Scientist: The target is an aspartate/glutamate racemase family protein from Chelonobacter oris, possibly one domain of it: MKTIGVIGGMSPESTALYYSKINRGVNLYLGKNHSADLLLHSVDFETIVELQKNGEWVQAGQLLAQSAVMLEKMGADGLLLAA

The starting antibody Fv, numbered sequentially along each chain, is: VH: QVQLVQSGAEVKKPGSSVKVSCKASGGSFSSYYIGWVRQAPGQGLEWVGSVNLFRGTANYARKFQGRVTITADKSSNIAYMELTSLRFEDTAVYYCARLRVIKDIATEQSINLRIYVWGQGTTVTVSS VL: QSALTQPPSASGSPGQSVTISCTGTYNDVGLFNLVSWYQQHAGKVPKLMIFEVSNRASGVPDRFSGSKSGNTASLTVSGLQAEDEADYYCSSVASSGGNRVFGGGTKLTVL

The two are predicted to dock like this:
Amino acid sequence: MKTIGVIGGMSPESTALYYSKINRGVNLYLGKNHSADLLLHSVDFETIVELQKNGEWVQAGQLLAQSAVMLEKMGADGLLLAA
Amino acid sequence: QVQLVQSGAEVKKPGSSVKVSCKASGGSFSSYYIGWVRQAPGQGLEWVGSVNLFRGTANYARKFQGRVTITADKSSNIAYMELTSLRFEDTAVYYCARLRVIKDIATEQSINLRIYVWGQGTTVTVSS
Amino acid sequence: QSALTQPPSASGSPGQSVTISCTGTYNDVGLFNLVSWYQQHAGKVPKLMIFEVSNRASGVPDRFSGSKSGNTASLTVSGLQAEDEADYYCSSVASSGGNRVFGGGTKLTVL
């Protein structure tokens, strides 16, 4: 069984759509009531917007990298960016 | 448990081709990205390219474009690297490697975060 | 391709600290926190030591640490031991994010 790690919240609305699509895709593949074994780190969107607006691309990259490490430590095997 | 097992040593003549295999085990099938790295005798590490085992999409370093083909057999979890028009300077140990990658869902572009598992290496000797 | 510059050698006595530099560009080292470090003993396969600049891989002793300032990443080995004698390679993402680049390697000698 595979745990999927998702970095999202950029935006929350788009992430909700990807959450549904990931679960639908898993269910279509496995049938019955199967859904994704999924870990989501939904970052605070305003934090990303402010960093991008101020041209602080290094700091934005650092936040995403921190999310990746956290998800891996929690057992995520695959990493997706929902941006 | 061993996660990457490569095919055995090869001795080839200049102008010929070599195809190295890498069987991946463990982890998630859909998250498997396999990279290829070579190391000539007494030299450093050199990136060759990568493939997604599930989708079969490959990326190549510019130096190897036109001579390398990296493929995958998703039913068996085997990645292959084929190098053609072999030269003496292609003599090296060829490593496959398991990559940690973030895939952007919308663009399908990937960010190669690191190599975290290395195969045992396959020695390819190009000799007349 | 050697997009990343490392000193070809470094040395220290047991118990000392040694720092190995890895210099690239804004677009490979400076902008992203994706530098990793690999240790290779003679005749052995490489081993991941540090990833994403400063994170130790599982089983790597605390005496190995990583940092970055501007376009230069650094690996520091403190409390140097004989077993630390090896080649060390830095790596970062290439400008196209699916590929990586390596430094030329540093031979660390323990005196």
């Amino acid at each position: 069984m595979k745990t999927i790690g998702v970095i999202g919240g950029m935006s929350p609305e788009s992430t909700a759509l990807y959450y549904s699509k990931i679960n639908r895709g898993v269910n279509l593949y496995l049938g019955k009531n199967h859904s994704a074994d999924l870990l989501l780190h939904s970052v605070d969107f305003e934090t990303i917007v402010e960093l991008q607006k101020n041209g602080e691309w290094v700091q934005a990259g650092q936040l995403l990298a921190q999310s990746a490490v956290m998800l891996e430590k929690m057992g995520a095997d695959g990493l997706l960016l929902a941006a | 448990q061993v996660q990457l097992v490569q095919s055995g040593a090869e001795v080839k003549k200049p102008g010929s081709s070599v195809k190295v295999s890498c069987k991946a085990s463990g982890g998630s099938f859909s998250s498997y990205y396999i990279g290829w790295v070579r190391q000539a005798p007494g030299q450093g590490l050199e990136w060759v390219g990568s493939v997604n085992l599930f989708r079969g999409t490959a990326n190549y370093a510019r130096k190897f474009q036109g001579r390398v083909t990296i493929t995958a057999d998703k039913s068996s979890n085997i990645a292959y690297m084929e190098l053609t028009s072999l030269r003496f300077e292609d003599t090296a140990v060829y490593y496959c490697a398991r990559l940690r990658v973030i895939k952007d869902i919308a663009t399908e572009q990937s960010i190669n975060l690191r190599i975290y598992v290395w195969g045992q290496g396959t020695t390819v000797t190009v000799s007349s | 391709q050697s997009a990343l510059t490392q000193p070809p050698s470094a040395s220290g006595s047991p118990g000392q600290s040694v720092t190995i530099s890895c210099t690239g560009t804004y677009n490979d080292v400076g902008l992203f926190n994706l530098v990793s470090w690999y240790q290779q003993h003679a005749g052995k396969v490489p081993k991941l030591m540090i990833f994403e600049v400063s994170n130790r891989a599982s089983g790597v002793p605390d005496r190995f640490s990583g940092s970055k300032s501007g376009n230069t990443a650094s690996l520091t080995v403190s409390g140097l031991q004989a077993e630390d004698e090896a080649d060390y390679y830095c790596s970062s993402v290439a400008s196209s994010g699916g590929n990586r680049v390596f430094g030329g390697g540093t031979k660390l000698t323990v005196l």

How does it sit?

Colleague: All structures and binding outcomes here are computed, not measured. CDR-H3 lies along a target strand, where VH Lys103 and Ile105 make backbone hydrogen bonds and VH Ile102 packs against Leu79 and Leu81. VH Arg98 forms a salt bridge with target Asp77, while VH Arg100 and Arg114 pair with Glu72. CDR-H1 meets target Lys2, and CDR-L1 rests on a helix around Val58 and Gln62.

Scientist: What does VH Ser28Thr/Ile105Val/Ala106Leu do?

Colleague: It is predicted to bind far worse, with no reliable pose. In the parent, VH Ser28 touches target Lys2, Ile105 packs against Tyr18 and the strand, and Ala106 grazes Tyr18 and Ala83. Valine may underfill its site, or leucine may crowd its own.

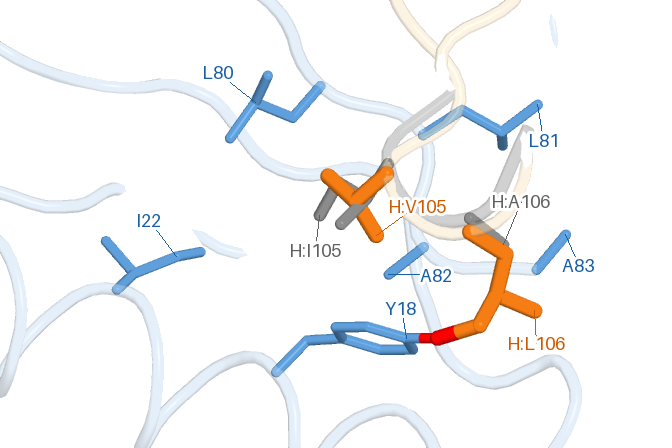
VH Ile105Val/Ala106Leu near target Tyr18 and Leu80 to Ala83, with old side chains gray, new ones orange and target residues blue. Only one of the repeated predictions is pictured each time, with dashes for its possible hydrogen bonds; the discussion ignores those that don't recur across predictions.

Scientist: And VH Ala106Met/Arg114Met, both in CDR-H3?

Colleague: This candidate is a much poorer predicted binder and cannot be placed with confidence. Methionine cannot keep the VH Arg114 salt bridge to target Glu72, and it adds bulk at VH 106.

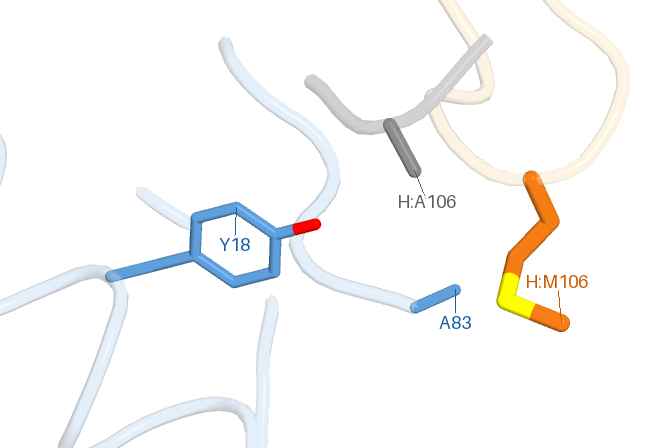
VH Ala106Met beside target Tyr18 and Ala83, overlaid on the parent's pose.

Scientist: How about VH Asp104Leu with VL Leu31Arg?

Colleague: Expect a far weaker binder, without a dependable pose. VH Asp104 only brushes target Leu81 and Ala83, whereas VL Leu31 packs against Trp57 and Val58, a hydrophobic patch that may not suit a charge.

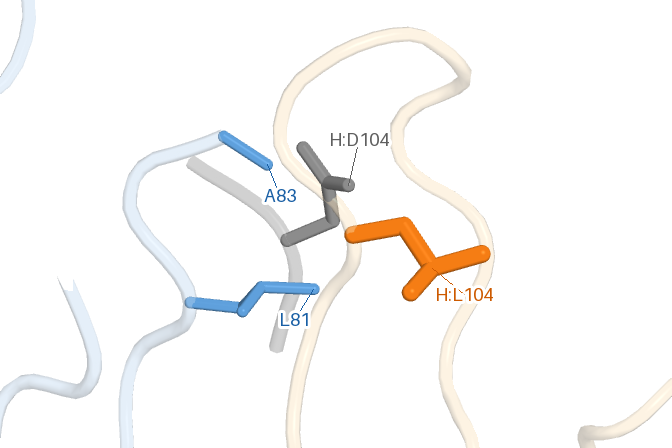
VH Asp104Leu beside target Leu81 and Ala83, overlaid on the parent's pose.

Scientist: What about VH Ile102Tyr with the framework replacement VL Phe51Ala?

Colleague: They are predicted to impair binding severely, leaving the pose uncertain. Tyrosine may be too large for the space VH Ile102 fills by target Leu79 and Leu81. VL Phe51 hardly reaches target Val69, but could support the antibody's loops.

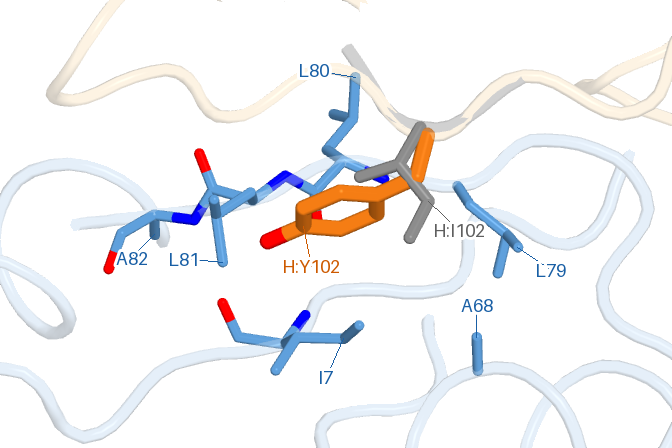
VH Ile102Tyr among target Ile7, Ala68, Leu79 and Leu81, overlaid on the parent's pose.

Scientist: In CDR-H1, what comes of VH Ser28Glu/Ser30Tyr?

Colleague: Predicted binding is about unchanged. Both serines pack against target Lys2, while the glutamate skims Lys2 and Asp77 and the tyrosine skims Gly78. This edge seems tolerant.

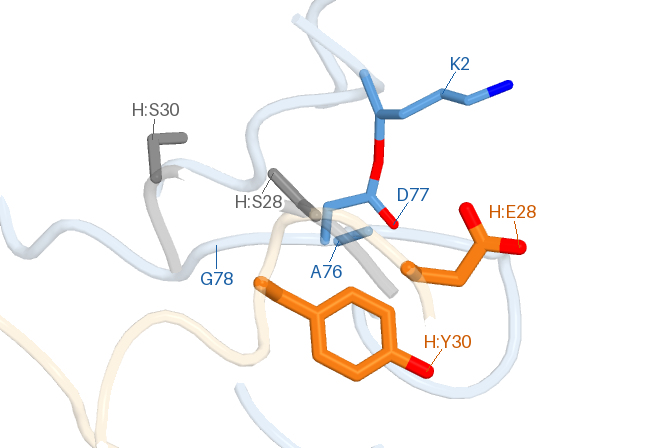
VH Ser28Glu/Ser30Tyr near target Lys2, Asp77 and Gly78, with the parent overlaid on the new pose.

Scientist: And VH Ala106Ile/Arg114Lys?

Colleague: It is predicted to bind much worse, and no trustworthy pose emerges. Lysine keeps the charge facing target Glu72 but lacks arginine's hydrogen-bonding geometry. Larger residues at VH 106 keep accompanying losses, though never as lone replacements.

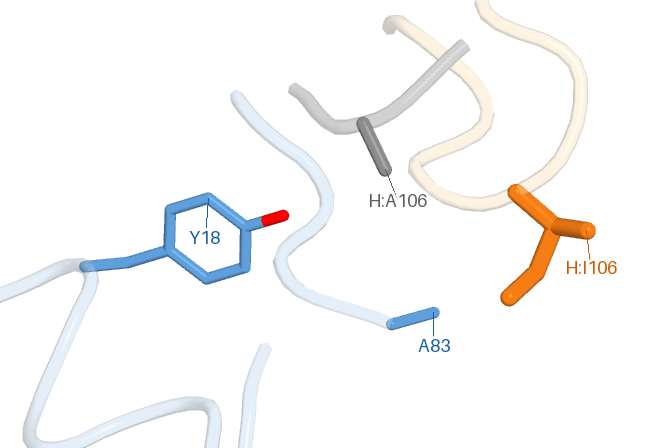
VH Ala106Ile beside target Tyr18 and Ala83, overlaid on the parent's pose.

Scientist: What happens with VH Ser31Asn/Asp104Trp?

Colleague: The result is a far poorer predicted binder with no settled pose. VH Ser31 in CDR-H1 only grazes target Asp77, and Asp104 is similarly peripheral, so their contacts explain little.

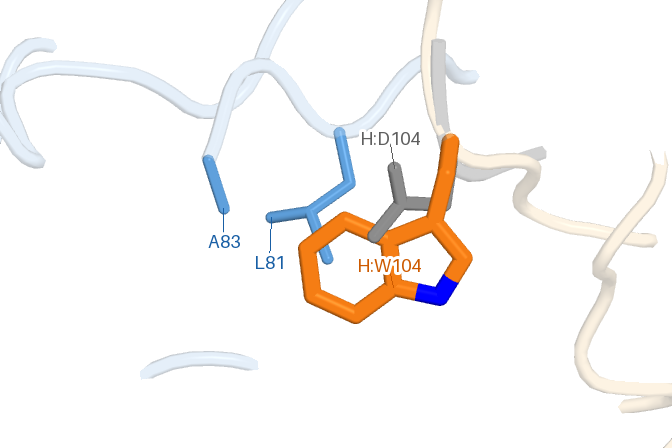
VH Asp104Trp beside target Leu81 and Ala83, overlaid on the parent's pose.

Scientist: How does VH Arg100Tyr/Asp104Ser with VL Phe51Arg fare?

Colleague: It is expected to be a much weaker binder, again lacking a reliable pose. VH Arg100 pairs with target Glu72, packs against Leu79 and hydrogen-bonds to the Asp77 backbone. Losing its charge could matter, but the other replacements cloud that reading.

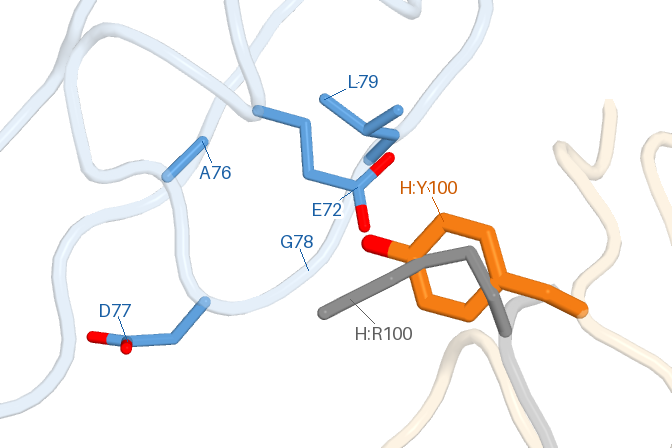
VH Arg100Tyr near target Glu72, Asp77 and Leu79.

Scientist: What about VH Lys103Tyr/Ile105Leu?

Colleague: This pair is predicted to improve binding, so it becomes the parent. VH 103 keeps its backbone bonds to target Leu79 and Leu81 and its packing on Leu80. VH 105 still bonds to Leu81 and packs against Tyr18 and Leu80 to Ala82. With the same partners, the new side chains may simply fit this hydrophobic surface more closely.

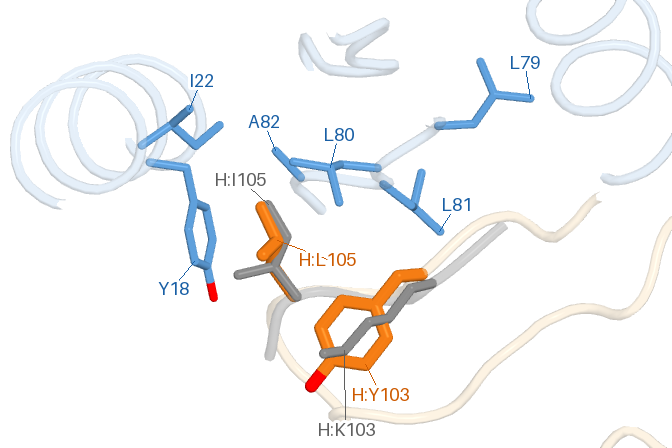
VH Lys103Tyr/Ile105Leu against target Tyr18, Ile22 and Leu79 to Ala82.

Scientist: And VH Phe29Tyr/Arg114Ile with VL Phe51Glu?

Colleague: That candidate is predicted to bind worse. VH Tyr29 gains only a light touch on target Ala76 and Asp77, and VL 51 leaves Val69. VH 114 loses its Glu72 salt bridge and VH Arg100 its bond to the Asp77 backbone, plausibly the larger costs.

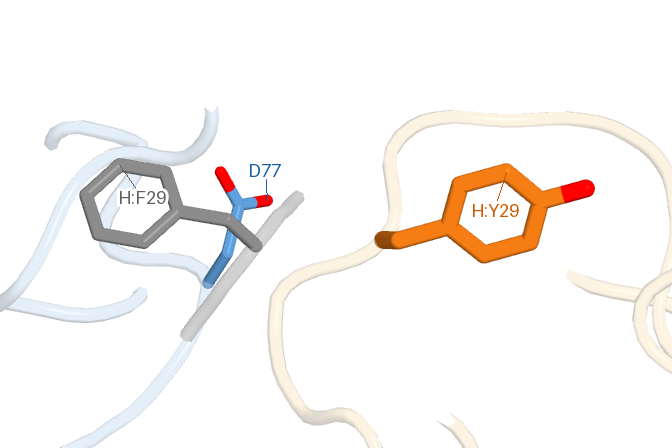
VH Phe29Tyr near target Asp77, with the parent overlaid on the new pose.

Scientist: What does VH Tyr33Phe with VL Phe32Leu/Ala57Pro give?

Colleague: A better predicted binder, which is the new parent. None of the new residues, in CDR-H1, CDR-L1 and CDR-L2, steadily touches the target, and VL 32 gives up packing on Gly61. However, VH Phe29 now packs against target Gly78 and Leu80 and makes a backbone bond to Asp77, suggesting an indirect effect on how the loops sit.

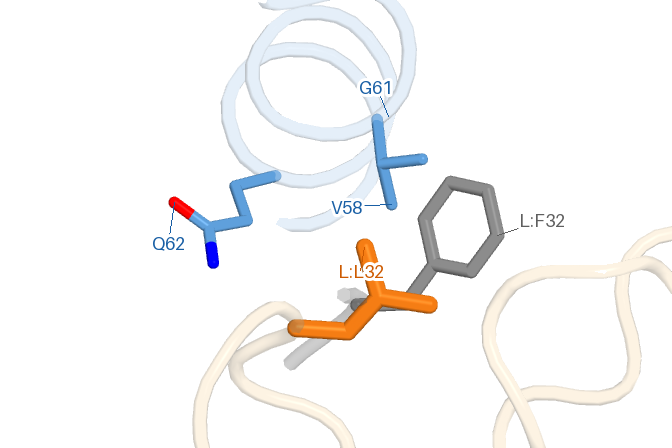
VL Phe32Leu near target Val58, Gly61 and Gln62.

Scientist: And VH Ser28Thr/Tyr103Lys?

Colleague: It is expected to be a weaker binder. Threonine keeps the hydrogen bond VH Ser28 now makes to target Asp77, and lysine keeps the strand contacts, but VH Phe29 loses its hold. That fits a preference for tyrosine at VH 103 without isolating it.

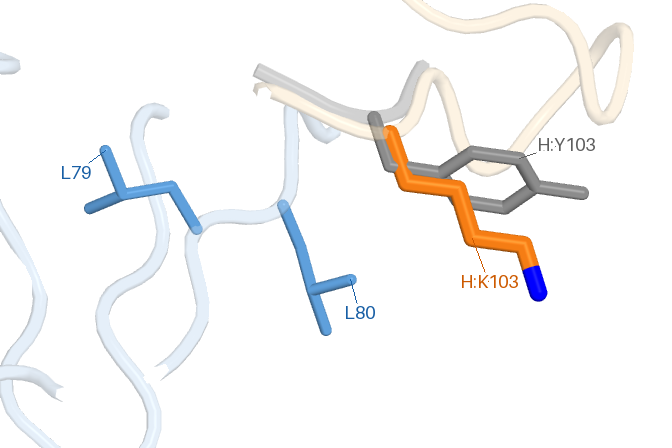
VH Tyr103Lys beside target Leu79 and Leu80.

Scientist: What of VL Asn33Gln/Arg100Leu?

Colleague: They are predicted to improve binding greatly and are carried forward. In CDR-L1, Asn33 merely packs against target Gln62, whereas the longer glutamine hydrogen-bonds to its backbone and packs on Ala65. VL Leu31 and Leu34 also settle onto target Gly61 and Ala65, apparently outweighing lost contacts from VH Phe29 to Asp77 and VH Leu105 to Ile22. VL 100, in CDR-L3, has no steady contact either way, but could act indirectly.

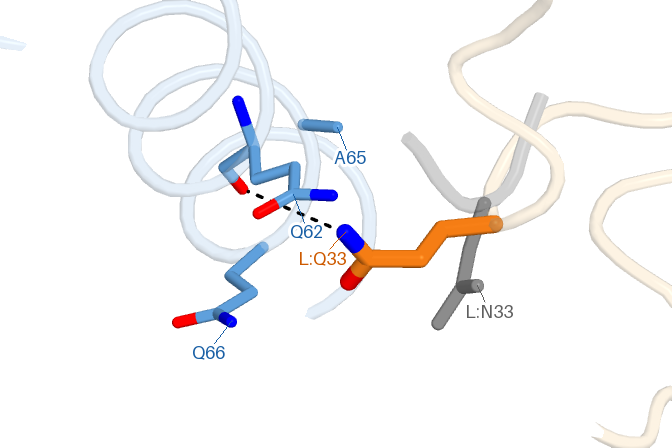
VL Asn33Gln by target Gln62, Ala65 and Gln66, with the parent overlaid on the new pose.

Scientist: How about VH Asp104Phe with VL Gln33Asn?

Colleague: This is a far poorer predicted binder. VH 104 packs on target Leu81 before and after, but VL Asn33 loses the helix, and VL Leu31 and Leu34 lose their packing there. That points toward glutamine's reach, although every replacement of VH Asp104 also accompanies a large loss.

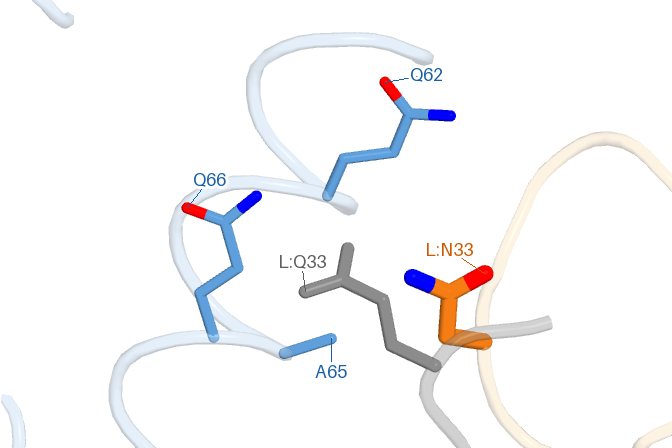
VL Gln33Asn near target Gln62, Ala65 and Gln66.

Scientist: And VH Phe29Leu with VL Leu34Arg?

Colleague: They are predicted to impair binding. VH Leu29 gains packing on target Gly78, and VL Asn55 bonds to Lys73. However, VL Arg34 only brushes Gly61 and Ala65, while VL Leu31 and Gln33 lose their helix contacts. A long, charged side chain probably suits that flat patch poorly.

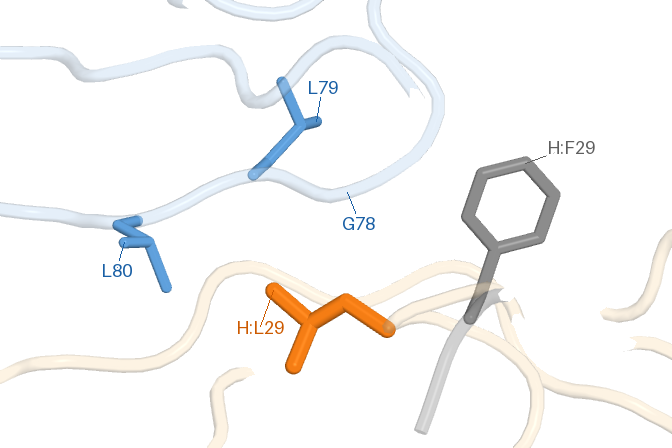
VH Phe29Leu near target Gly78 to Leu80, with the parent overlaid on the new pose.

Scientist: What about VH Tyr103Arg with VL Asp28Gln/Glu52Trp?

Colleague: It is predicted to bind worse. In CDR-L2, tryptophan removes a like charge near target Glu72, hydrogen-bonds to it and extends packing from Val69 to Ala65 and Ala68. VH Arg103 keeps the strand contacts, and VL 28 stays clear of the target. Yet VH Asp104 leaves Leu81, VL Leu31 leaves Gly61 and VL Gln33 loses its Gln62 bond, so local gains may come at their neighbours' expense.

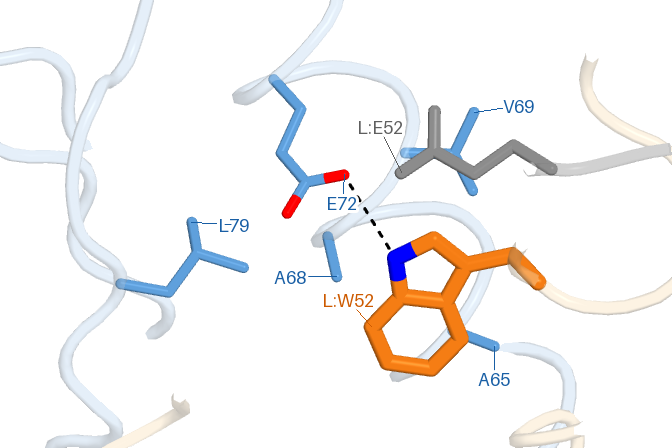
VL Glu52Trp against target Ala65, Ala68, Val69 and Glu72.

Scientist: Which design is best overall?

Colleague: The one carrying VH Tyr33Phe/Lys103Tyr/Ile105Leu and VL Phe32Leu/Asn33Gln/Ala57Pro/Arg100Leu. It has a confidently modelled interface and is predicted to bind far better than the start. Its sequence is: VH: QVQLVQSGAEVKKPGSSVKVSCKASGGSFSSYFIGWVRQAPGQGLEWVGSVNLFRGTANYARKFQGRVTITADKSSNIAYMELTSLRFEDTAVYYCARLRVIYDLATEQSINLRIYVWGQGTTVTVSS VL: QSALTQPPSASGSPGQSVTISCTGTYNDVGLLQLVSWYQQHAGKVPKLMIFEVSNRPSGVPDRFSGSKSGNTASLTVSGLQAEDEADYYCSSVASSGGNLVFGGGTKLTVL

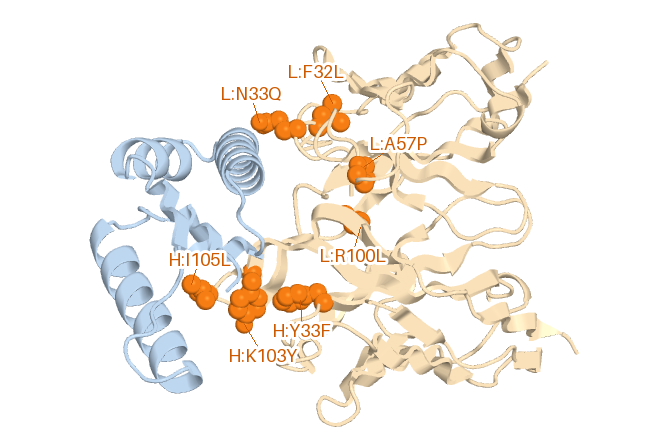
The final complex, with the target pale blue, the binder pale orange and side chains that differ from the start as orange spheres.

Scientist: So what does this target want?

Colleague: The predictions favor a CDR-H3 that pairs backbone to backbone with target Leu79 and Leu81. That goes with isoleucine at VH 102, reaching Ile7 and Ala68, tyrosine at VH 103 over Leu80, and leucine at VH 105 against Tyr18. They favor VH Arg114 opposite target Glu72. On the helix, they favor VL Gln33 bonding to the Gln62 backbone, flanked by leucines at VL 31 and 34 over Gly61 and Ala65.

They lean against enlarging VH Ile102 or Ala106, replacing VH Arg100, Asp104, Arg114 or VL Phe51, and putting positive charge at VH 103 or VL 31 and 34. Because every candidate combines replacements, each of these preferences remains an inference.